Side-chain changes in an antibody Fv modelled against a bacterial ferredoxin-type protein

The target is a bacterial 2Fe-2S ferredoxin-type domain-containing protein, with the sequence: MIKVTYRSADGAEQAVAVEPGMSVMEVAMLQNVDGIVAECGGGCSCATCHVFVDDQWYDSFDAPADEESSMLEFLDGVQPTSRLSCQLLLRPDHDGLSLRTPHTQG

The starting Fv, numbered sequentially along its heavy chain (HC) and light chain (LC), is: VH: EVQLVQSGAEVKKPGSSVKVSCKASGGSFSKSLISWVRQAPGQGLEWMGAIIPKYGTPNYAQKFQGRVTITADESTSTAYMELSSLRSEDTAVYYCARGEVLKTSLHYWGQGTLVTVSS VL: NFMLTQPHSVSESPGKTVTISCTRSSGYIIFYPVQWYQQRPGSAPTTVIYENDKLPSGVPDRFSGSIDSSSNSASLTISGLKTEDEADYYCQSTDSLGIYLVFGGGTKLTVL

Folding the sequences together gives this model.
């Protein structure tokens, strides 16, 4: 089990305990994380996968592939720590992972 | 209203290439997902690839990698699909279809373009 | 990647209910929204269900979609079956980015 903490733009926190092997998006969908689930309506197929990975954790994930990098350029509010959460695979060394959701997805 | 109008039917010889056009009207062309889907006679739908015109880099199904080229021209709101090294099994109706970026549904379909490959 | 498997054909009488299945071979179907398309002979496909269970404007509410996580499958259900429903039906899903689309093999619905 690893602990993942989602922080909303409004400052709310939601910590979840999960087994490694799922993506950050898949965990958010299963755990009904505010700010991600509401935008997608129970499925991830939209720009609502956007998260900001905290600085200390950003390099713990593989660099974004060209497809992800180009898709990020379409989003409003992109920052240097922006990722698409469907691309962030959770590993055992991600215990304590912290990330933020944007104010609006898209 | 959104419409996708494709170029007319073509008859091609084996080993040649075909380029099908798909002109979009209405809606935002640049930020849409334009997919190409083919259907051989009596067969199912087969996704070939897609492009987001503003992004400019297409994505291809593995089966067609190396033979298909998908492009878009934002100034004319037209997408193109070119299939090279044609074989008889490439005889099919070729559709363009439009969806939204990062969504999976194809909301609008062109009328289809019959490409016949025969000796 | 993955495959979507549908029965080749189904048939049922007018007024009855038919269900067409769509099974995903890898990855969990609950994470990847499923669309259903209807195609009549000589016509382009049209959407009858999108995002698992949503109906486009103009599609009768006797069409419904559902997901079953235990069998890793989606279903299209048509109640009050009419002869005009005779068509080919395709399910469709995607990878995580929504760029690489996959269609099921298609199901021919015959209304007898």
């Amino acid at each position: 089990m690893i602990k993942v903490t989602y922080r909303s733009a409004d400052g709310a926190e939601q910590a979840v305990a999960v087994e490694p092997g799922m993506s950050v998006m898949e965990v958010a969908m299963l755990q009904n994380v505010d700010g991600i689930v509401a935008e997608c309506g129970g499925g991830c197929s939209c720009a609502t996968c956007h998260v900001f990975v905290d600085d200390q954790w950003y390099d713990s994930f593989d660099a974004p592939a060209d497809e992800e990098s180009s898709m990020l350029e379409f989003l409003d509010g992109v920052q240097p720590t922006s990722r698409l959460s469907c691309q962030l695979l959770l590993r055992p060394d991600h215990d304590g992972l912290s990330l933020r959701t944007p104010h609006t997805q898209g | 209203e959104v419409q996708l109008v494709q170029s007319g039917a073509e008859v091609k010889k084996p080993g040649s290439s075909v380029k099908v056009s798909c002109k979009a009207s209405g809606g935002s062309f640049s930020k849409s997902l334009i997919s190409w889907v083919r259907q051989a006679p009596g067969q199912g739908l087969e996704w070939m690839g897609a492009i987001i015109p503003k992004y400019g880099t297409p994505n291809y199904a593995q089966k067609f990698q190396g033979r298909v080229t998908i492009t878009a021209d934002e100034s004319t709101s037209t997408a193109y699909m070119e299939l090279s090294s044609l074989r008889s099994e490439d005889t099919a109706v070729y559709y363009c279809a439009r969806g939204e970026v990062l969504k999976t549904s194809l909301h609008y379909w062109g009328q289809g373009t019959l490409v016949t490959v025969s000796s | 990647n993955f495959m979507l498997t549908q029965p080749h054909s189904v048939s049922e009488s007018p007024g009855k209910t038919v269900t067409i299945s769509c099974t995903r071979s890898s990855g969990y179907i609950i994470f990847y929204p499923v669309q259903w398309y209807q195609q009549r002979p000589g016509s382009a496909p049209t959407t009858v269900i999108y995002e698992n269970d949503k109906l486009p404007s103009g599609v009768p509410d006797r069409f419904s979609g559902s997901i079953d996580s235990s069998s890793n499958s989606a279903s299209l259900t048509i109640s009050g079956l009419k002869t005009e429903d005779e068509a080919d039906y395709y399910c469709q899903s995607t990878d995580s980015l929504g760029i690489y689309l996959v269609f099921g093999g298609g199901t021919k619905l015959t209304v007898l």

All structures and outcomes described here are computed predictions, and none has been tested by experiment.

The first candidate combines HC G99Q, HC L102F and LC P33L. In CDR-H3, Gly99 has no stable target contact, while Leu102 lies against target Cys46, Ala47 and Met71 and shares a backbone hydrogen bond with Cys46. Pro33, in CDR-L1, grazes target Gly43 and Ser45. The combination is flagged as a possible affinity gain. HC Phe102 lacks the hydrogen bond but extends the packing to target Ser45, Leu75 and Leu84. LC Leu33 settles against target Gly43, LC Leu97 gains contact with target Glu67, and HC Gln99 stays clear of the target. The larger ring plausibly fills this mostly nonpolar patch better, although this comparison cannot apportion credit. All three changes enter the working design.

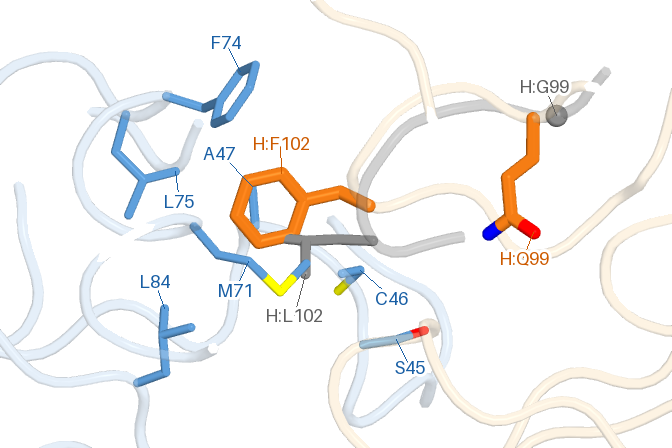
HC L102F and HC G99Q, with old side chains in gray, new ones in orange and target residues, including Cys46, Met71, Leu75 and Leu84, in blue. Throughout, dashed lines are the polar contacts of just the one model drawn; the text goes by what most predictions agree on, which may be fewer bonds.

LC F31Y adds a hydroxyl to a CDR-L1 residue that rests on target Glu26, Met29 and Leu30 and forms a backbone hydrogen bond with Cys44. The predicted effect on affinity is detrimental. No reliable binding pose emerges, so the new contacts are unknown, but the site may lack room or a polar partner for the hydroxyl. LC Phe31 is retained.

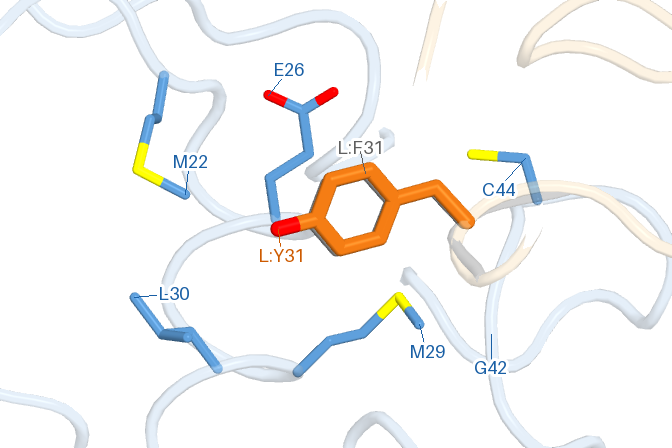
LC F31Y beside target Met22, Glu26, Met29, Leu30 and Cys44.

LC L97S places a small polar residue in CDR-L3, where leucine lies against target Glu67 and Gln87. With this change, the binder is predicted to end up binding far worse, and it cannot be placed on the target with confidence. Glutamate and glutamine have nonpolar stems beneath their polar tips, which leucine can probably cover and serine cannot. The working design keeps its leucine.

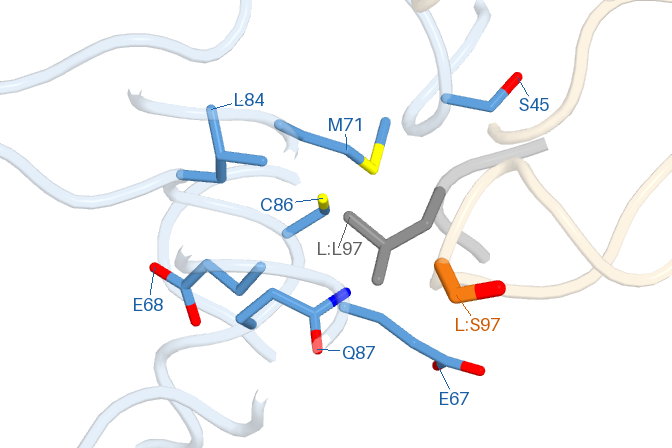
LC L97S among target Glu67, Glu68, Met71 and Gln87.

HC P58V replaces a CDR-H2 proline that has no persistent contact with the target. The prediction flags a possible gain in affinity. The valine itself only brushes target Glu67, but its neighbour HC Thr57 now packs against target Asp66 and Glu67 and hydrogen-bonds to Ser70, while LC Tyr100 loses its hydrogen bond to target Glu67. Removing proline's backbone constraint may let the loop settle against this helix. The change is carried forward.

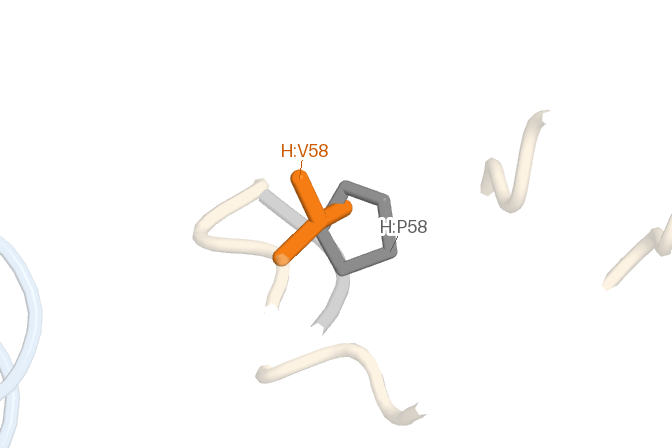
HC P58V, with no target residue near enough to be shown.

The next candidate joins HC F102L with LC D95S and LC L97T. HC Phe102 contacts target Cys46, Ala47, Met71 and Leu75. In CDR-L3, Asp95 has no stable target contact, and Leu97 meets target Glu67, Glu68 and Gln87. The expected effect on affinity is detrimental. HC Leu102 retains only target Ala47 and Leu75, and LC Thr97 merely skims target Met71 and Gln87. HC Lys31 reaches target Phe74, and LC Ser96 now bonds to target Gln87 through its backbone. Thinner packing at two sites is a likely cause, though the changes are not separated here. None is kept.

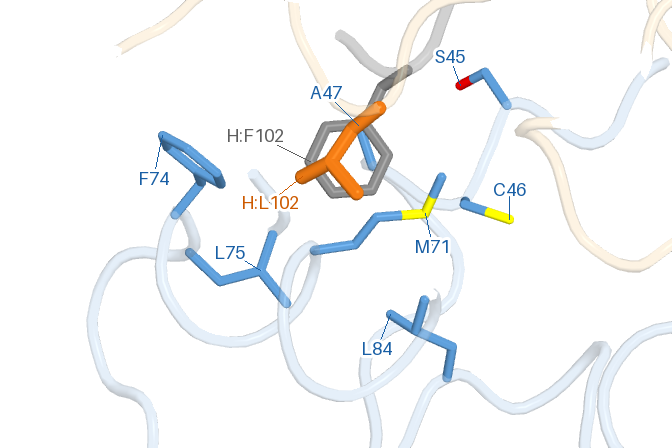
HC F102L with target Cys46, Ala47, Met71 and Leu75.

LC Y28N exchanges a CDR-L1 tyrosine, which makes no lasting target contact, for a smaller amide. The binder is expected to end up binding about as well as before. Asparagine also stays clear of the target, suggesting that the ring contributes little to the interface. The working design is unchanged.

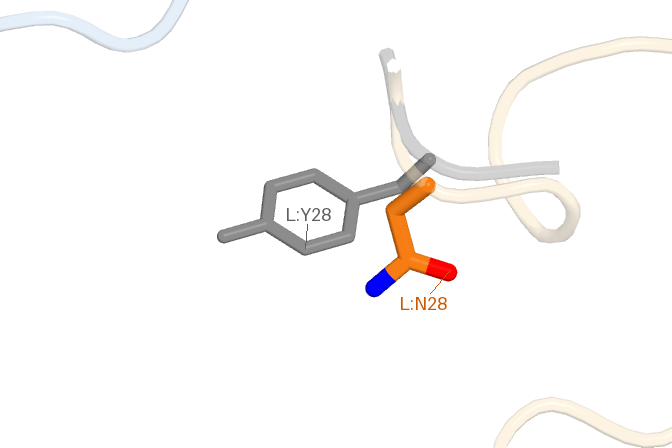
LC Y28N, with no target residue within drawing distance.

HC F102L is then made alone, removing the ring that lies against target Cys46, Ala47, Met71 and Leu75. It is flagged as a possible affinity loss. Leucine keeps the last three partners but loses Cys46, and HC Thr57 parts from target Asp66. This isolated reversal supports a contribution from phenylalanine in the first candidate, probably because its broad face covers more of the patch. HC Phe102 stays.

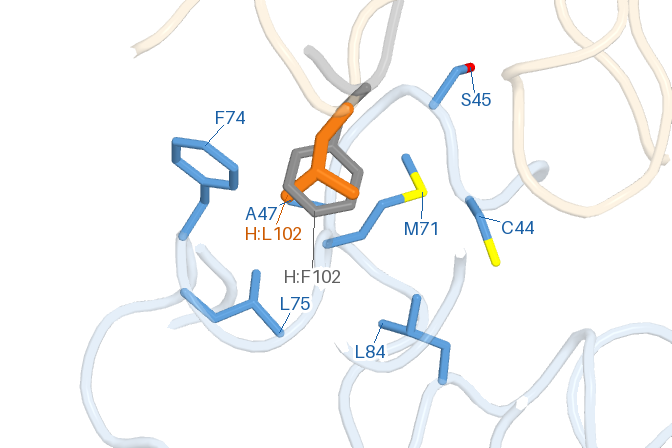
HC F102L with target Ala47, Met71, Leu75 and Leu84.

HC T57K introduces a long, positively charged side chain where threonine touches target Asp66 and Glu67 and hydrogen-bonds to Ser70. The computed effect on affinity is detrimental. Lysine holds only the contact with target Glu67. Elsewhere, HC Lys31 meets target Phe74 and HC Tyr55 bonds to target Glu73, apparently without making up the difference. Although an acidic surface might seem to invite lysine, the close fit and hydroxyl of threonine appear to be worth more, and threonine remains.

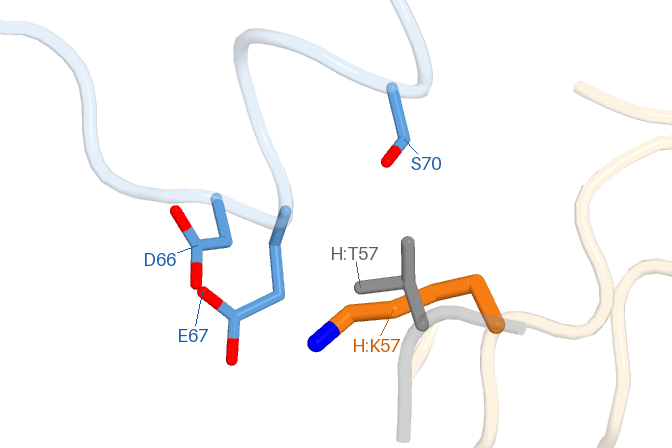
HC T57K beside target Asp66, Glu67 and Ser70.

HC F102T substitutes a short, branched, polar residue for the ring contacting target Cys46, Ala47, Met71 and Leu75. Here the binder is predicted to end up binding far worse. No dependable pose is obtained, but the order of phenylalanine, then leucine, then threonine suggests that this site rewards nonpolar bulk. The change is discarded.

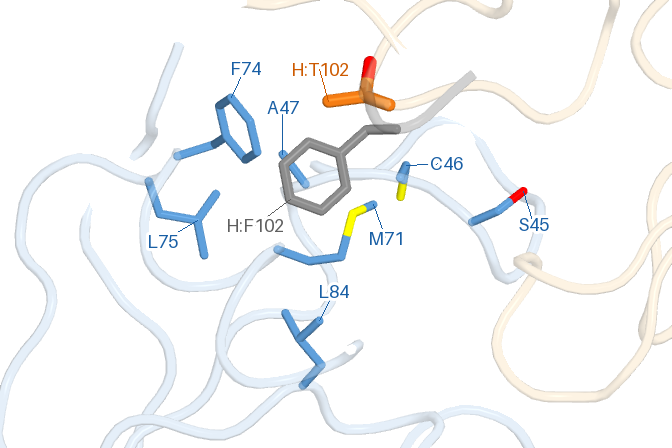
HC F102T laid onto the earlier design's pose, with target Cys46, Ala47, Met71 and Leu75.

LC T94S removes a methyl group from a CDR-L3 residue with no steady hold on the target. The change is flagged as a possible affinity gain. Serine makes no stable contact either, so the contacts do not explain the result. LC Ser94 joins the working design.

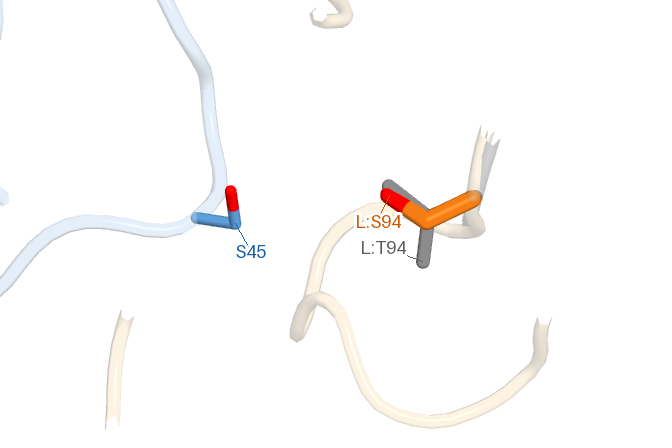
LC T94S near target Ser45.

Another candidate combines HC Y55T, HC F102L and LC L97Y. Tyr55, in CDR-H2, lies along target Ser70, Glu73 and Phe74. HC Phe102 at this stage contacts target Ser45, Cys46, Ala47, Met71, Leu75 and Leu84, and LC Leu97 meets target Glu67, Glu68 and Gln87. The predicted effect on affinity is strongly detrimental. HC Thr55 touches only target Ser70, to which it hydrogen-bonds, and HC Leu102 keeps only target Met71 and Leu75. LC Tyr97 gains a hydrogen bond to target Gln87 but leaves Glu67. HC Thr57 also loses target Asp66, and HC Asn59 its bond to target Glu67. The new hydrogen bonds seem a poor exchange for so much lost contact, and the set is rejected.

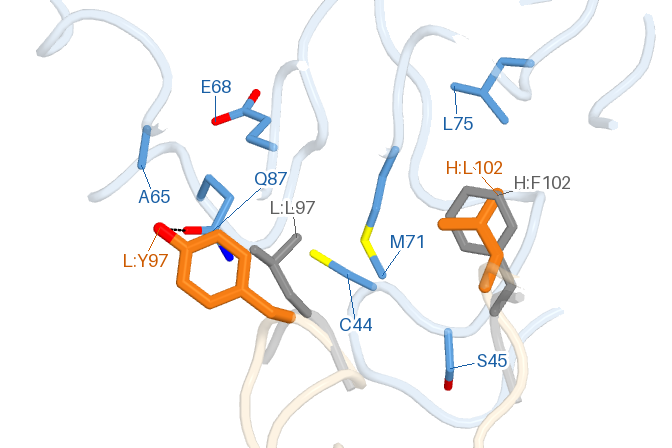
HC F102L and LC L97Y with target Glu68, Met71, Leu75 and Gln87.

LC L97T, made alone, shortens the side chain that spans target Glu67, Glu68 and Gln87. The binder is expected to end up binding worse. Threonine only grazes target Glu67, Met71 and Gln87, and HC Asn59 loses its bond to target Glu67. LC Ser96 trades packing against target Cys86 for a backbone hydrogen bond to Gln87, while HC Lys31 gains target Phe74. Like serine, threonine probably lacks the nonpolar reach of leucine, which is retained.

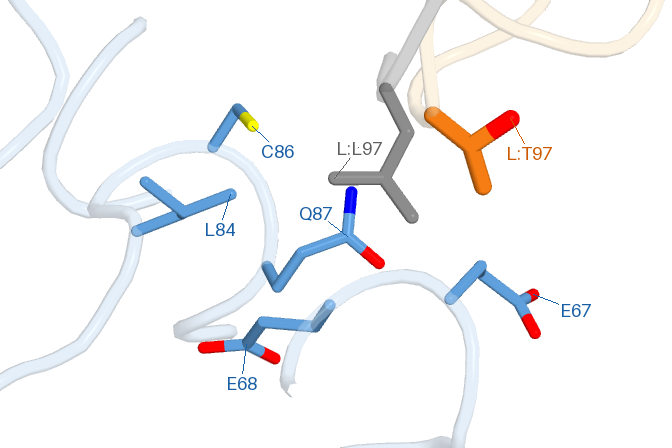
LC L97T with target Glu67, Glu68, Cys86 and Gln87.

HC S30M lengthens a CDR-H1 residue that lightly touches target Phe74. The change is flagged as possibly neutral for affinity. Methionine makes the same marginal contact, so its added nonpolar surface seems to go unused. It is not adopted.

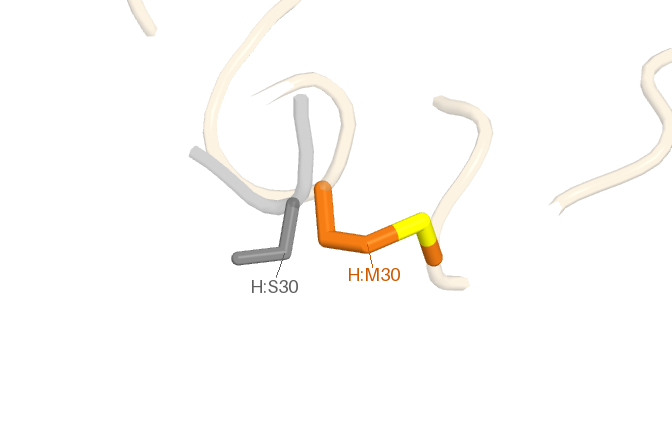
HC S30M, with no target residue close enough to appear.

HC Y55V, HC V101T and LC L97Y are made together. HC Tyr55 contacts target Ser70, Glu73 and Phe74, Val101 in CDR-H3 sits on target Met71 and Phe74, and LC Leu97 meets target Glu67, Glu68 and Gln87. The modelled effect on affinity is strongly detrimental, and no trustworthy pose results. Altering size or polarity at three points along one target helix may spoil the fit, but no single change can be blamed. The working design stands.

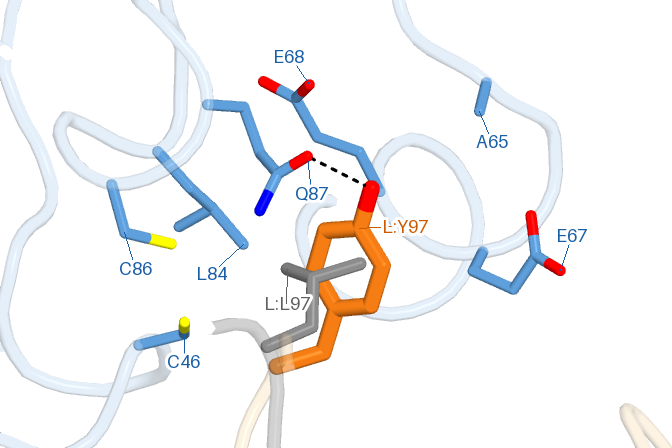
LC L97Y among target Glu67, Glu68, Cys86 and Gln87.

LC I30F puts an aromatic ring in CDR-L1, where isoleucine just reaches target Met29, Leu30 and Gly42. The binder is predicted to end up binding about as well as before. Phenylalanine does sit more firmly against target Met29 and Leu30, and the contacts do not reveal why this brings no clear benefit. LC Ile30 is kept.

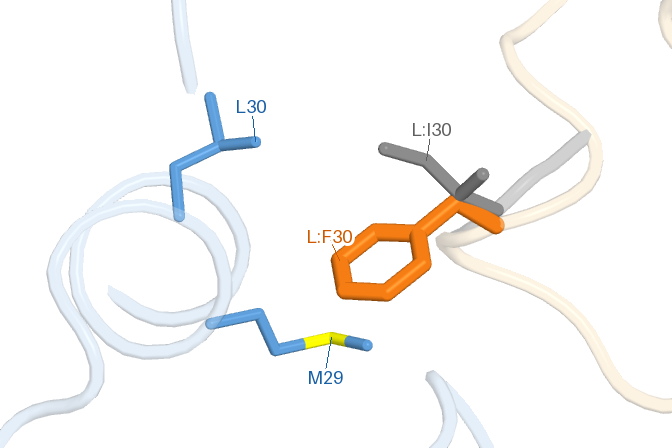
LC I30F beside target Met29 and Leu30.

A further candidate combines HC T57S, HC K103V and LC F31Y. HC Thr57 lies against target Asp66, Glu67 and Ser70, hydrogen-bonding to the serine, and Lys103 in CDR-H3 brushes target Ser45. LC Phe31 nestles among target Met22, Glu26, Met29, Leu30 and Cys44, with a backbone hydrogen bond to the cysteine. The set is flagged as a possible large loss of affinity. Its pose is too uncertain for contacts to be assigned. LC F31Y was unfavorable alone and probably contributes, whereas the roles of the other two changes are unresolved. None is carried forward.

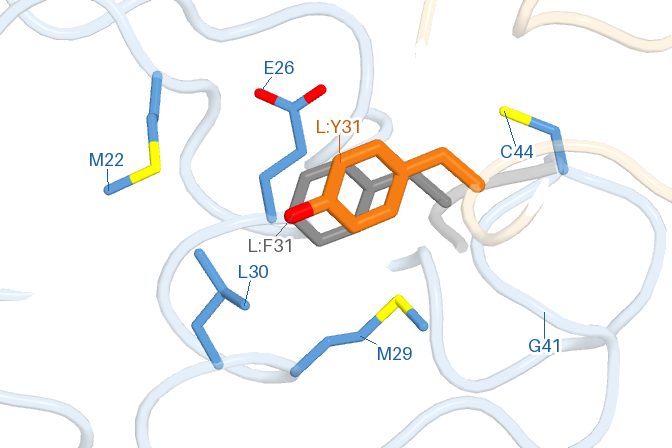
LC F31Y with target Met22, Glu26, Met29, Leu30 and Cys44.

The best design overall carries HC P58V, G99Q and L102F together with LC P33L and T94S. It is predicted to bind far better than the starting Fv, through a confidently modelled interface, and its sequence is: VH: EVQLVQSGAEVKKPGSSVKVSCKASGGSFSKSLISWVRQAPGQGLEWMGAIIPKYGTVNYAQKFQGRVTITADESTSTAYMELSSLRSEDTAVYYCARQEVFKTSLHYWGQGTLVTVSS VL: NFMLTQPHSVSESPGKTVTISCTRSSGYIIFYLVQWYQQRPGSAPTTVIYENDKLPSGVPDRFSGSIDSSSNSASLTISGLKTEDEADYYCQSSDSLGIYLVFGGGTKLTVL

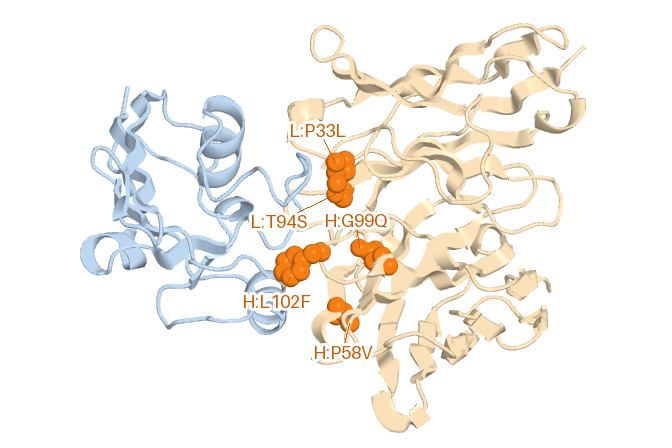
The whole final complex, with the target in pale blue, the binder in pale orange and side chains that differ from the start as orange spheres.

Against this target, the predictions favor well-fitted nonpolar side chains at three positions. HC 102 does best with phenylalanine, covering the patch formed by target Cys46, Ala47, Met71, Leu75 and Leu84. LC 31 prefers phenylalanine to tyrosine beside target Met29, Leu30 and Cys44, and LC 97 prefers leucine across target Glu67, Glu68 and Gln87. Around them, HC Ile52, Lys54, Tyr55 and Val101 enclose target Phe74, and LC Leu33, Ser96 and Ile99 add packing, although none of these is tested alone. Hydrogen bonds run from HC Thr57 to target Ser70 and from HC Asn59 to target Glu67. Valine at HC 58 and serine at LC 94 are also favored, despite little or no direct contact. The predictions argue against smaller or more polar residues at HC 102 and LC 97, a hydroxyl on the LC 31 ring, and lysine at HC 57, and they show no clear reward for extra bulk at HC 30 or LC 30.